Student: The target is a bacterial protein of the TfoX/Sxy family. What is the site like?

Tutor: It spans strands bearing methionine and aromatic side chains, neighbouring loops and part of a helix. The structures here are models, and every gain or loss in binding comes from calculation, not experiment.

Student: The target sequence is MRVSSKFKGSRFKVSAQKAPSLVMNKKDESFKDFVLDQLRELDDIDARRMFGGFGLYRDETFFGIIHKDRVYFKIDDSTVGEYRKRRMRPFRPNAKQTLKSYYQVPLEVLEDTERLGEWAAQAISCQKKIRNSTRRNKL

The starting design, a 72-residue minibinder, is EEEEEEERNIILFLIHLAIELYFAGDEEGFEEVLEFLEEFGVSDSFLRLLREILEEDGDPDEAFFRFMRRAQ

Predicted structure:
């Protein structure tokens, strides 16, 4: 197996000199803690650090993303309507790319623990359905 | 310079996200993010290495660190 010289030499280099951005600013941790507190109606919620943000889990089920002070939940055809009514958009990790099955949670929902818990439970259900259908290919 | 740093940070985020989606069993999301990485110009060998590491035992954090170590 060969790694391309372009990959090794110029484009992809993790530098210790970027430690301040890798260490995360206090605002990033504060927002993550706020989101976890708002999810307190559900048991076993965890936020696991990713480079550039956090992944949201209930137990071992990944269901959401925290990135640049925004929260995104997994959706499917049965749940996406409420997001669209509130003019929420799918997650765009950059200006050119869209991860189509994760939508931004509107602030009014994020600030309402009961509604946030309901929407999170829906996202967890969406992800469990996908996990079940993928299992037969893996096992 | 700042644009190059931002692009590298996006790529690092996408690598981590792909790994998380793989372990979540979200195969469509995983392949979508691999396409995002390909659009940034990562090589076929980069993508093959990532897939090989994901077939090993471990959790997402272990897979990320193994990939970063081997991709250097």
């Amino acid at each position: 197996m060969r790694v391309s010289s372009k990959f090794k030499g110029s484009r992809f280099k993790v530098s210790a000199q970027k430690a301040p951005s890798l260490v995360m600013n206090k605002k990033d941790e504060s927002f993550k803690d706020f989101v976890l507190d708002q999810l307190r109606e559900l048991d076993d919620i965890d936020a696991r650090r990713m480079f550039g943000g956090f992944g949201l889990y209930r137990d071992e089920t990944f269901f959401g993303i925290i990135h640049k002070d925004r929260v995104y939940f997994k959706i499917d055809d049965s749940t996406v309507g409420e997001y669209r009514k509130r003019r929420m958009r799918p997650f765009r990790p950059n200006a050119k790319q869209t991860l189509k099955s994760y939508y931004q949670v509107p602030l009014e929902v994020l600030e309402d623990t009961e509604r946030l818990g309901e929407w999170a439970a829906q996202a967890i259900s969406c992800q469990k359905k996908i996990r079940n259908s993928t299992r037969r290919n893996k096992l | 310079e700042e644009e190059e740093e931002e692009e590298r940070n996006i790529i690092l985020f996408l690598i981590h996200l792909a790994i998380e989606l793989y372990f979540a069993g979200d195969e469509e999301g995983f392949e979508e993010v691999l396409e995002f990485l390909e659009e940034f110009g990562v090589s076929d060998s980069f993508l093959r290495l990532l897939r090989e590491i994901l077939e090993e035992d471990g959790d997402p954090d272990e897979a990320f660190f193994r990939f970063m170590r081997r991709a250097q």

What does the first step, p.Arg8Asp/p.Phe13Gln/p.Ser45Asn, do to this binder?

Tutor: Predicted affinity falls. In binder helix 1, Phe13 nestles among target Met50, Phe51, Gly52, His67 and Phe91, while glutamine keeps only Phe51. That loss may outweigh the new salt bridge from Asp8 to target Lys6. The starting design remains the current lead.

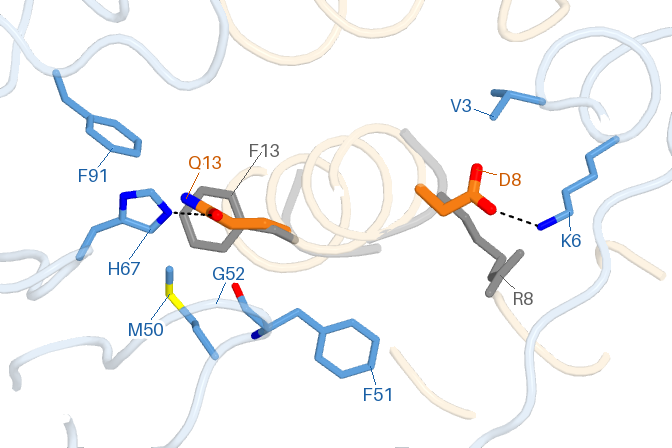
Mutations p.Phe13Gln/p.Arg8Asp, with old side chains gray, new ones orange and target residues, including Lys6, Phe51 and Phe91, blue. In every panel, a dashed line is a polar contact in that particular model; only those that persist from model to model count as bonds in the text.

Student: What about p.Glu5Asp/p.Ala24Met?

Tutor: This is expected to be a weaker binder. Met24 in helix 1 reaches target Thr61, Phe62 and Gln127, where alanine makes little contact, but the binder shifts and position 5 loses its faint touch on target Lys18. More contact need not mean a better fit.

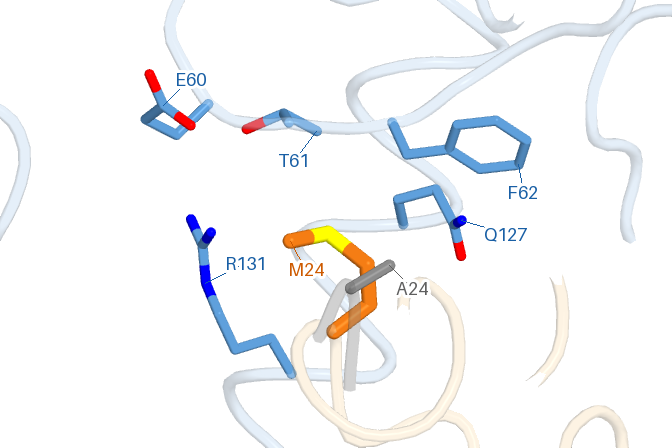
Mutation p.Ala24Met beside target Thr61, Phe62 and Gln127.

Student: And p.Leu12Gln/p.Glu32Asp?

Tutor: The predicted effect is negative. Leu12 lies against target Phe12 and Phe51, and polar glutamine keeps only Phe51. In helix 2, the shorter Asp32 gives up most of glutamate's contact with target Leu99 and Lys100. Either loss could be responsible.

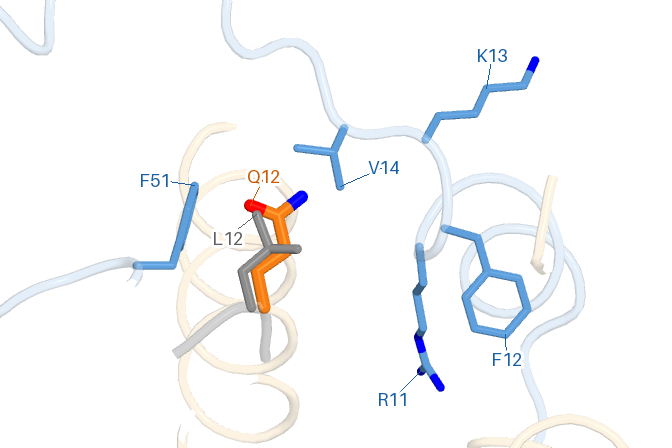
Mutation p.Leu12Gln near target Phe12 and Phe51.

Student: How does p.Met68Asn/p.Arg70Leu fare, in helix 4?

Tutor: It lowers predicted affinity. Met68 rests on target Phe12, and asparagine loses that hydrophobic contact. This seems the likelier cause, since position 70 has no lasting target contact either way.

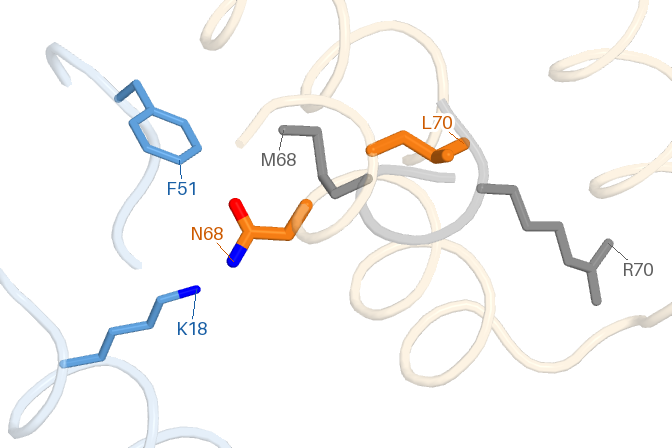
Mutations p.Met68Asn/p.Arg70Leu with target Lys18 and Phe51, the old binder overlaid on the new pose.

Student: What comes of p.Glu27Gln/p.Leu49Val?

Tutor: A weaker binder is expected. Neither position, in helices 2 and 3, steadily engages the target before or after. The binder moves, but the contacts do not explain the result.

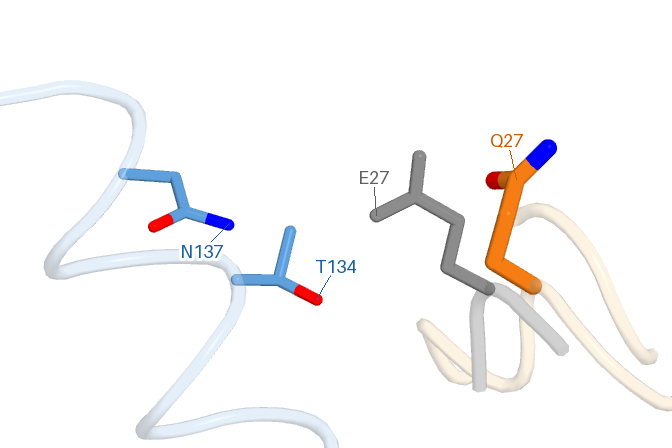
Mutation p.Glu27Gln with target Thr134 and Asn137.

Student: And p.Leu17Gly/p.Phe46Val?

Tutor: Predicted affinity falls sharply. In the current lead, Leu17 meets target Met50 and Phe46 meets target Phe7, but the variant cannot be placed reliably on the target. Glycine removes a hydrophobic side chain and may destabilize helix 1, though the two mutations cannot be separated.

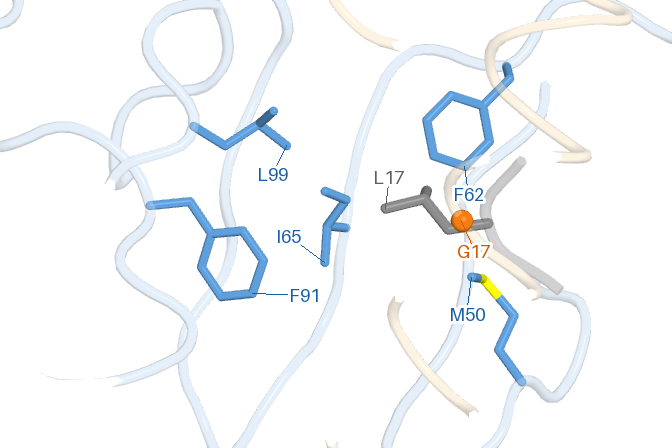
Mutation p.Leu17Gly with target Met50, Phe62 and Ile65.

Student: What happens with p.Glu20Ala/p.Ser43Thr?

Tutor: Predicted affinity rises, and this becomes the current lead. Glu20 in helix 1 contacts target Met50 and Phe62 and hydrogen-bonds to Tyr57; alanine keeps only Phe62. As the binder resettles, His16 reaches target Phe51, Leu17 reaches target Phe62, and Asp61 forms a salt bridge with target Arg48. Removing a charge from a hydrophobic patch plausibly helps. Loop position 43 makes no steady contact.

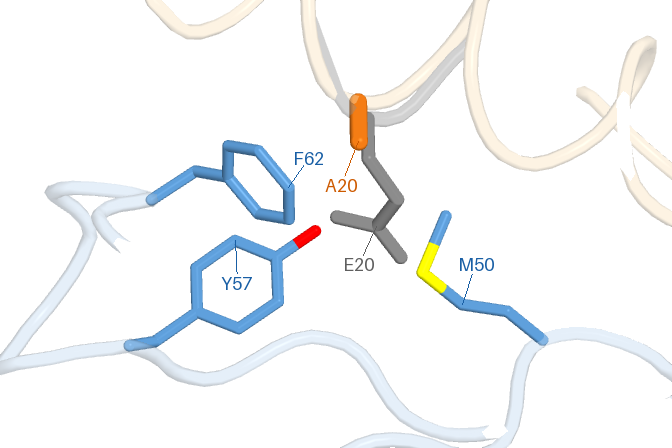
Mutation p.Glu20Ala beside target Met50, Tyr57 and Phe62.

Student: From there, what does p.Ile10Leu/p.Leu14Tyr do?

Tutor: It is expected to give a stronger binder, so both mutations carry forward. Tyr14 keeps leucine's contact with target Pro93 and also lies against Gln97, hydrogen-bonding to it. Position 10 only brushes that loop, before and after. A ring with a polar tip may suit the loop well enough to offset lost contacts between binder Phe23 and target Arg131, and binder Phe36 and target Pro93.

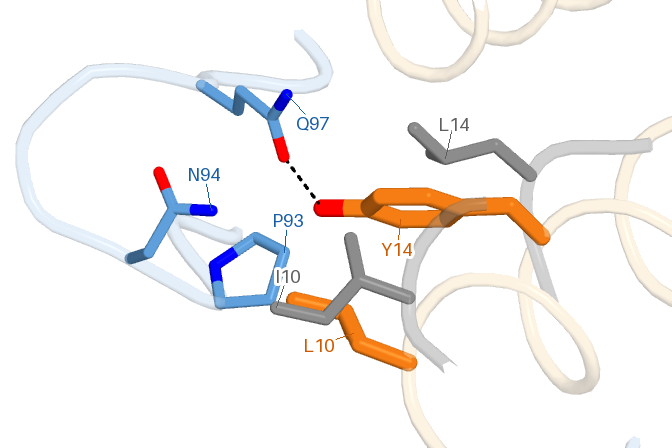
Mutations p.Leu14Tyr/p.Ile10Leu beside target Pro93, Asn94 and Gln97.

Student: How about p.Phe13Tyr/p.Thr43Lys/p.Gln72Met?

Tutor: This step has a negative predicted effect. Tyr13 stays against target Met50, His67 and Phe91 but trades Phe51 for Gly52, while binder Tyr14 gains a hydrogen bond to target Asn94. The added hydroxyl may fit this largely nonpolar pocket poorly. Positions 43 and 72 make glancing contacts at most.

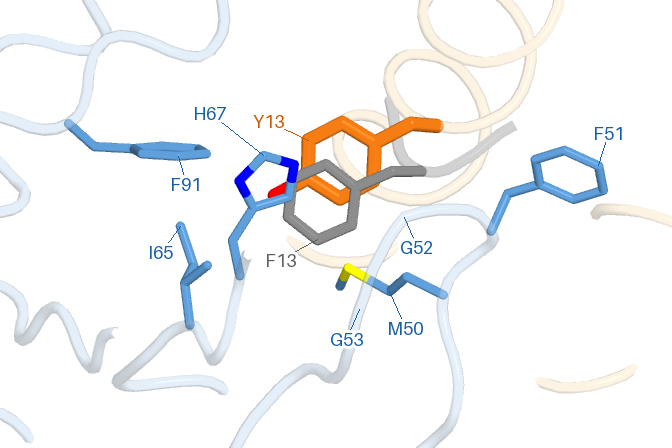
Mutation p.Phe13Tyr among target Met50, Phe51, His67 and Phe91.

Student: And p.Ala24Thr/p.Phe36Ile?

Tutor: Predicted affinity drops. Thr24 adds hydrogen bonds with target Phe62 and Arg131, but in helix 2, Ile36 loses phenylalanine's contact with target Thr98 and its backbone hydrogen bond to Gln97. Binder Tyr14 lets go of target Gln97 too, so a looser hold on that loop may be the cost.

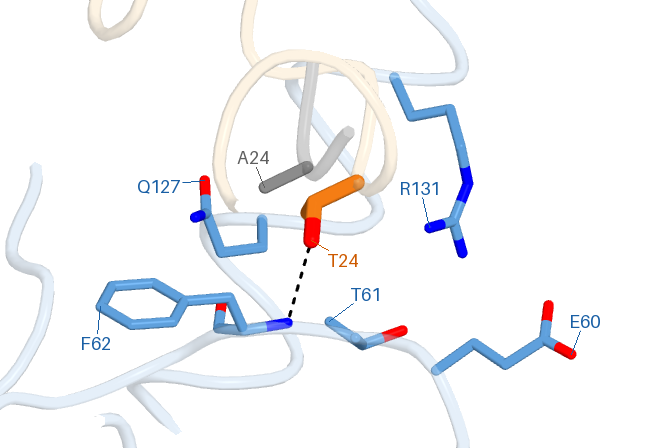
Mutation p.Ala24Thr near target Thr61, Phe62, Gln127 and Arg131.

Student: What does p.Leu12Ile/p.Arg70Ser give?

Tutor: Predicted affinity is about the same, so the current lead stays. Isoleucine meets target Phe51 as leucine does, suggesting that either hydrophobic shape serves. Contacts elsewhere come and go, and position 70 remains off the interface.

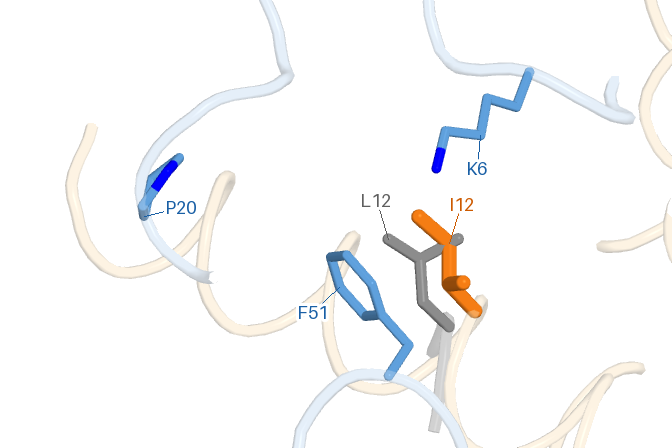
Mutation p.Leu12Ile with target Lys6, Pro20 and Phe51.

Student: And p.Arg8Leu/p.Glu32Gln?

Tutor: The predicted effect is neutral, and neither mutation is kept. Gln32 preserves contact with target Leu99 and Lys100, including a hydrogen bond to the Lys100 backbone. Given the earlier aspartate, length may matter more than charge here. Leu8 finds target Val3 without evident benefit.

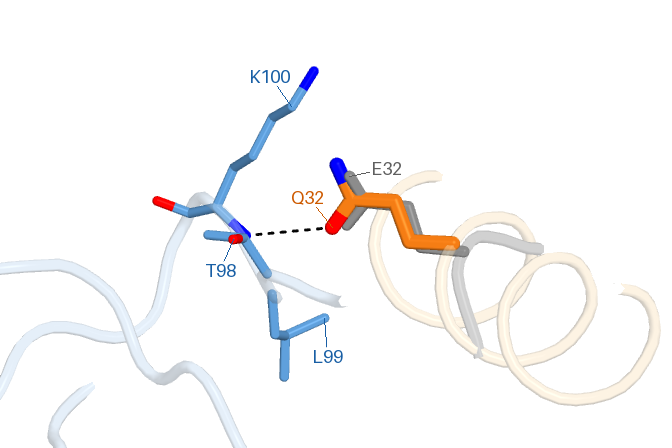
Mutation p.Glu32Gln beside target Thr98, Leu99 and Lys100.

Student: What follows from p.Glu5Ala/p.Phe64Met?

Tutor: The binder is expected to be weaker. Phe64 in helix 4 leans on target Phe51, and methionine does not. Losing that aromatic pairing is a plausible cause, although position 5 also loses a light touch on target Gln17.

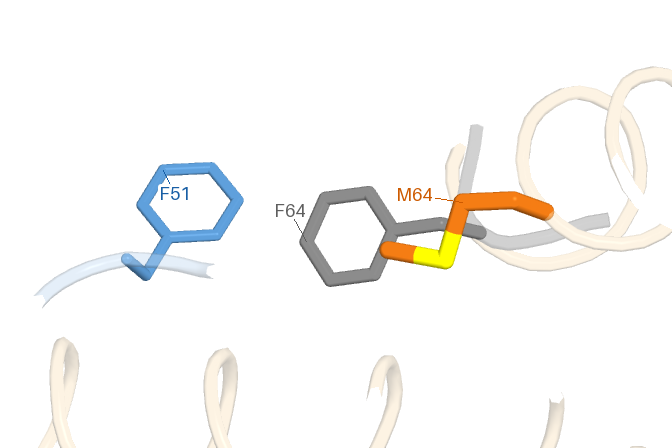
Mutation p.Phe64Met with target Phe51.

Student: How does p.His16Tyr/p.Glu27Tyr do?

Tutor: Predicted affinity goes down. Tyr16 contacts target Met50 and Phe51 just as histidine does, and Tyr27 sits more fully against target Thr134 than glutamate. These contacts offer no clear explanation.

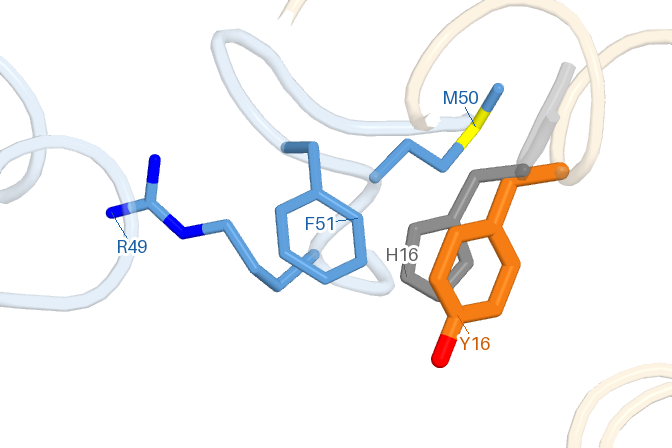
Mutation p.His16Tyr beside target Arg49, Met50 and Phe51.

Student: And p.Glu5Asp/p.Ala71Phe?

Tutor: Its predicted effect is negative. Glu5 grazes target Gln17, and Ala71 in helix 4 grazes target Ser4, while neither replacement holds a contact. Such small losses leave the cause uncertain.

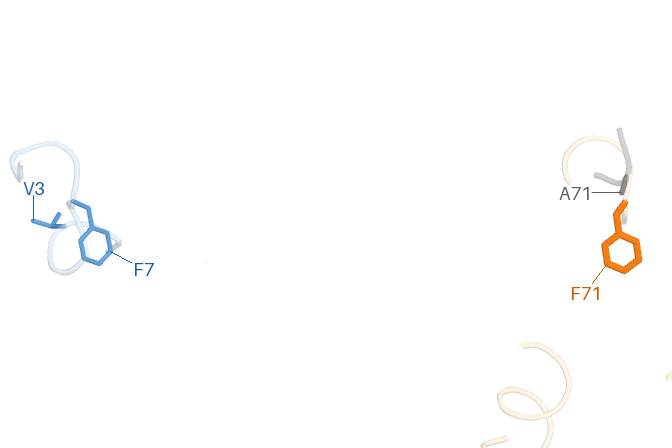
Mutation p.Ala71Phe with target Val3 and Phe7.

Student: What about p.Tyr14Leu/p.His16Gln/p.Leu21Ala?

Tutor: That is expected to be a weaker binder. Leu14 loses tyrosine's hold on target Gln97, and Ala21 scarcely reaches target Phe62 and Tyr102, which leucine covers. These losses in helix 1 may outweigh the new hydrogen bond from Gln16 to the backbone of target Phe51.

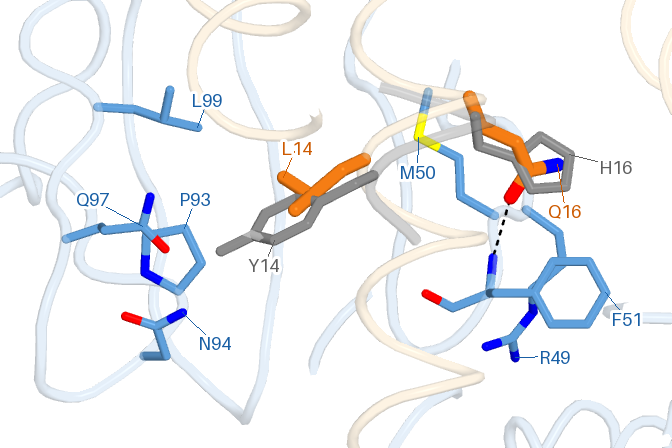
Mutations p.His16Gln/p.Tyr14Leu with target Met50, Phe51, Pro93 and Gln97.

Student: And p.Glu1Ser/p.His16Asp/p.Phe46Gln?

Tutor: Predicted affinity rises, making this the current lead. Asp16 keeps target Met50 and replaces histidine's packing against Phe51 with a hydrogen bond to its backbone. Gln46 gives up target Phe7, and position 1 stays uninvolved. The binder shifts so that Ala24 meets target Phe62 while Leu17 leaves it. A short hydrogen-bond acceptor may suit position 16, but no variant isolates it, and glutamine makes a similar bond in a design that fares worse.

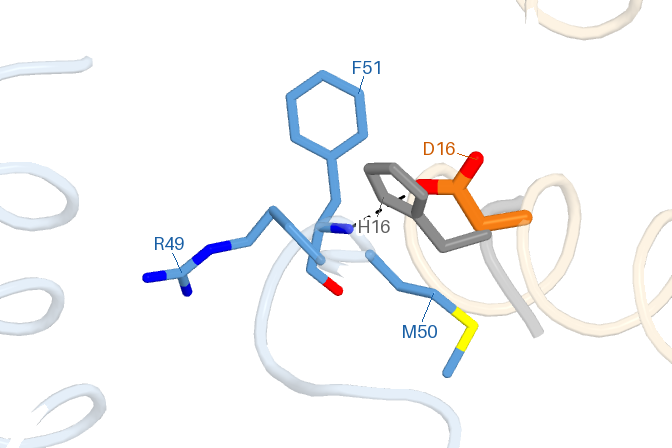
Mutation p.His16Asp beside target Arg49, Met50 and Phe51.

Student: Which design is best overall?

Tutor: This one, which carries p.Glu1Ser/p.Ile10Leu/p.Leu14Tyr/p.His16Asp/p.Glu20Ala/p.Ser43Thr/p.Phe46Gln. It is expected to be a far stronger binder than the starting design, and its interface is modelled with confidence.

Its sequence is SEEEEEERNLILFYIDLAIALYFAGDEEGFEEVLEFLEEFGVTDSQLRLLREILEEDGDPDEAFFRFMRRAQ

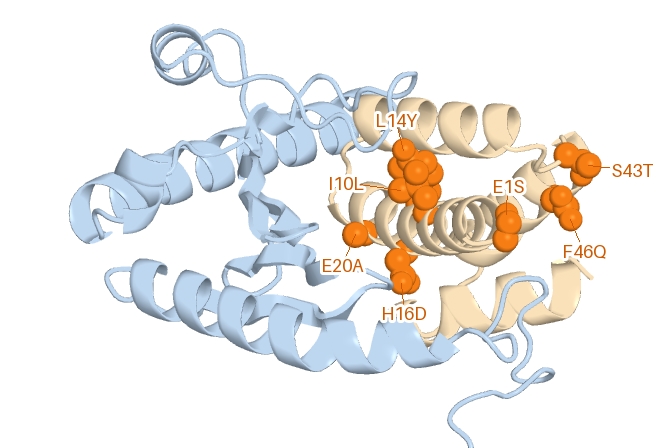
The whole final complex, with the target pale blue, the binder pale orange and side chains that differ from the start as orange spheres.

Student: So what does this target want from a binder?

Tutor: The predictions favor a largely hydrophobic face on helix 1. That means leucine or isoleucine at 12 against target Phe51, phenylalanine at 13 among target Phe51, Ile65, His67 and Phe91, leucine at 17 on target Ile65, and leucine at 21 on target Phe62 and Tyr102. Small alanines at 20 and 24 also fit against target Phe62.

Around that face, they favor well-placed polar contacts. Binder Tyr14, Glu39 and the backbone of Phe36 hydrogen-bond to target Gln97. Binder Asp16 bonds to the backbone of target Phe51, glutamate or glutamine at 32 bonds to that of target Lys100, and binder Asp26 pairs with target Lys74.

They argue against glutamine at binder positions 12 or 13, tyrosine at 13, glutamate at 20, larger residues at 24, trimming Leu17 or Leu21, and losing the rings at 14, 36 or 64. Because the mutations come in groups, each of these preferences is an inference.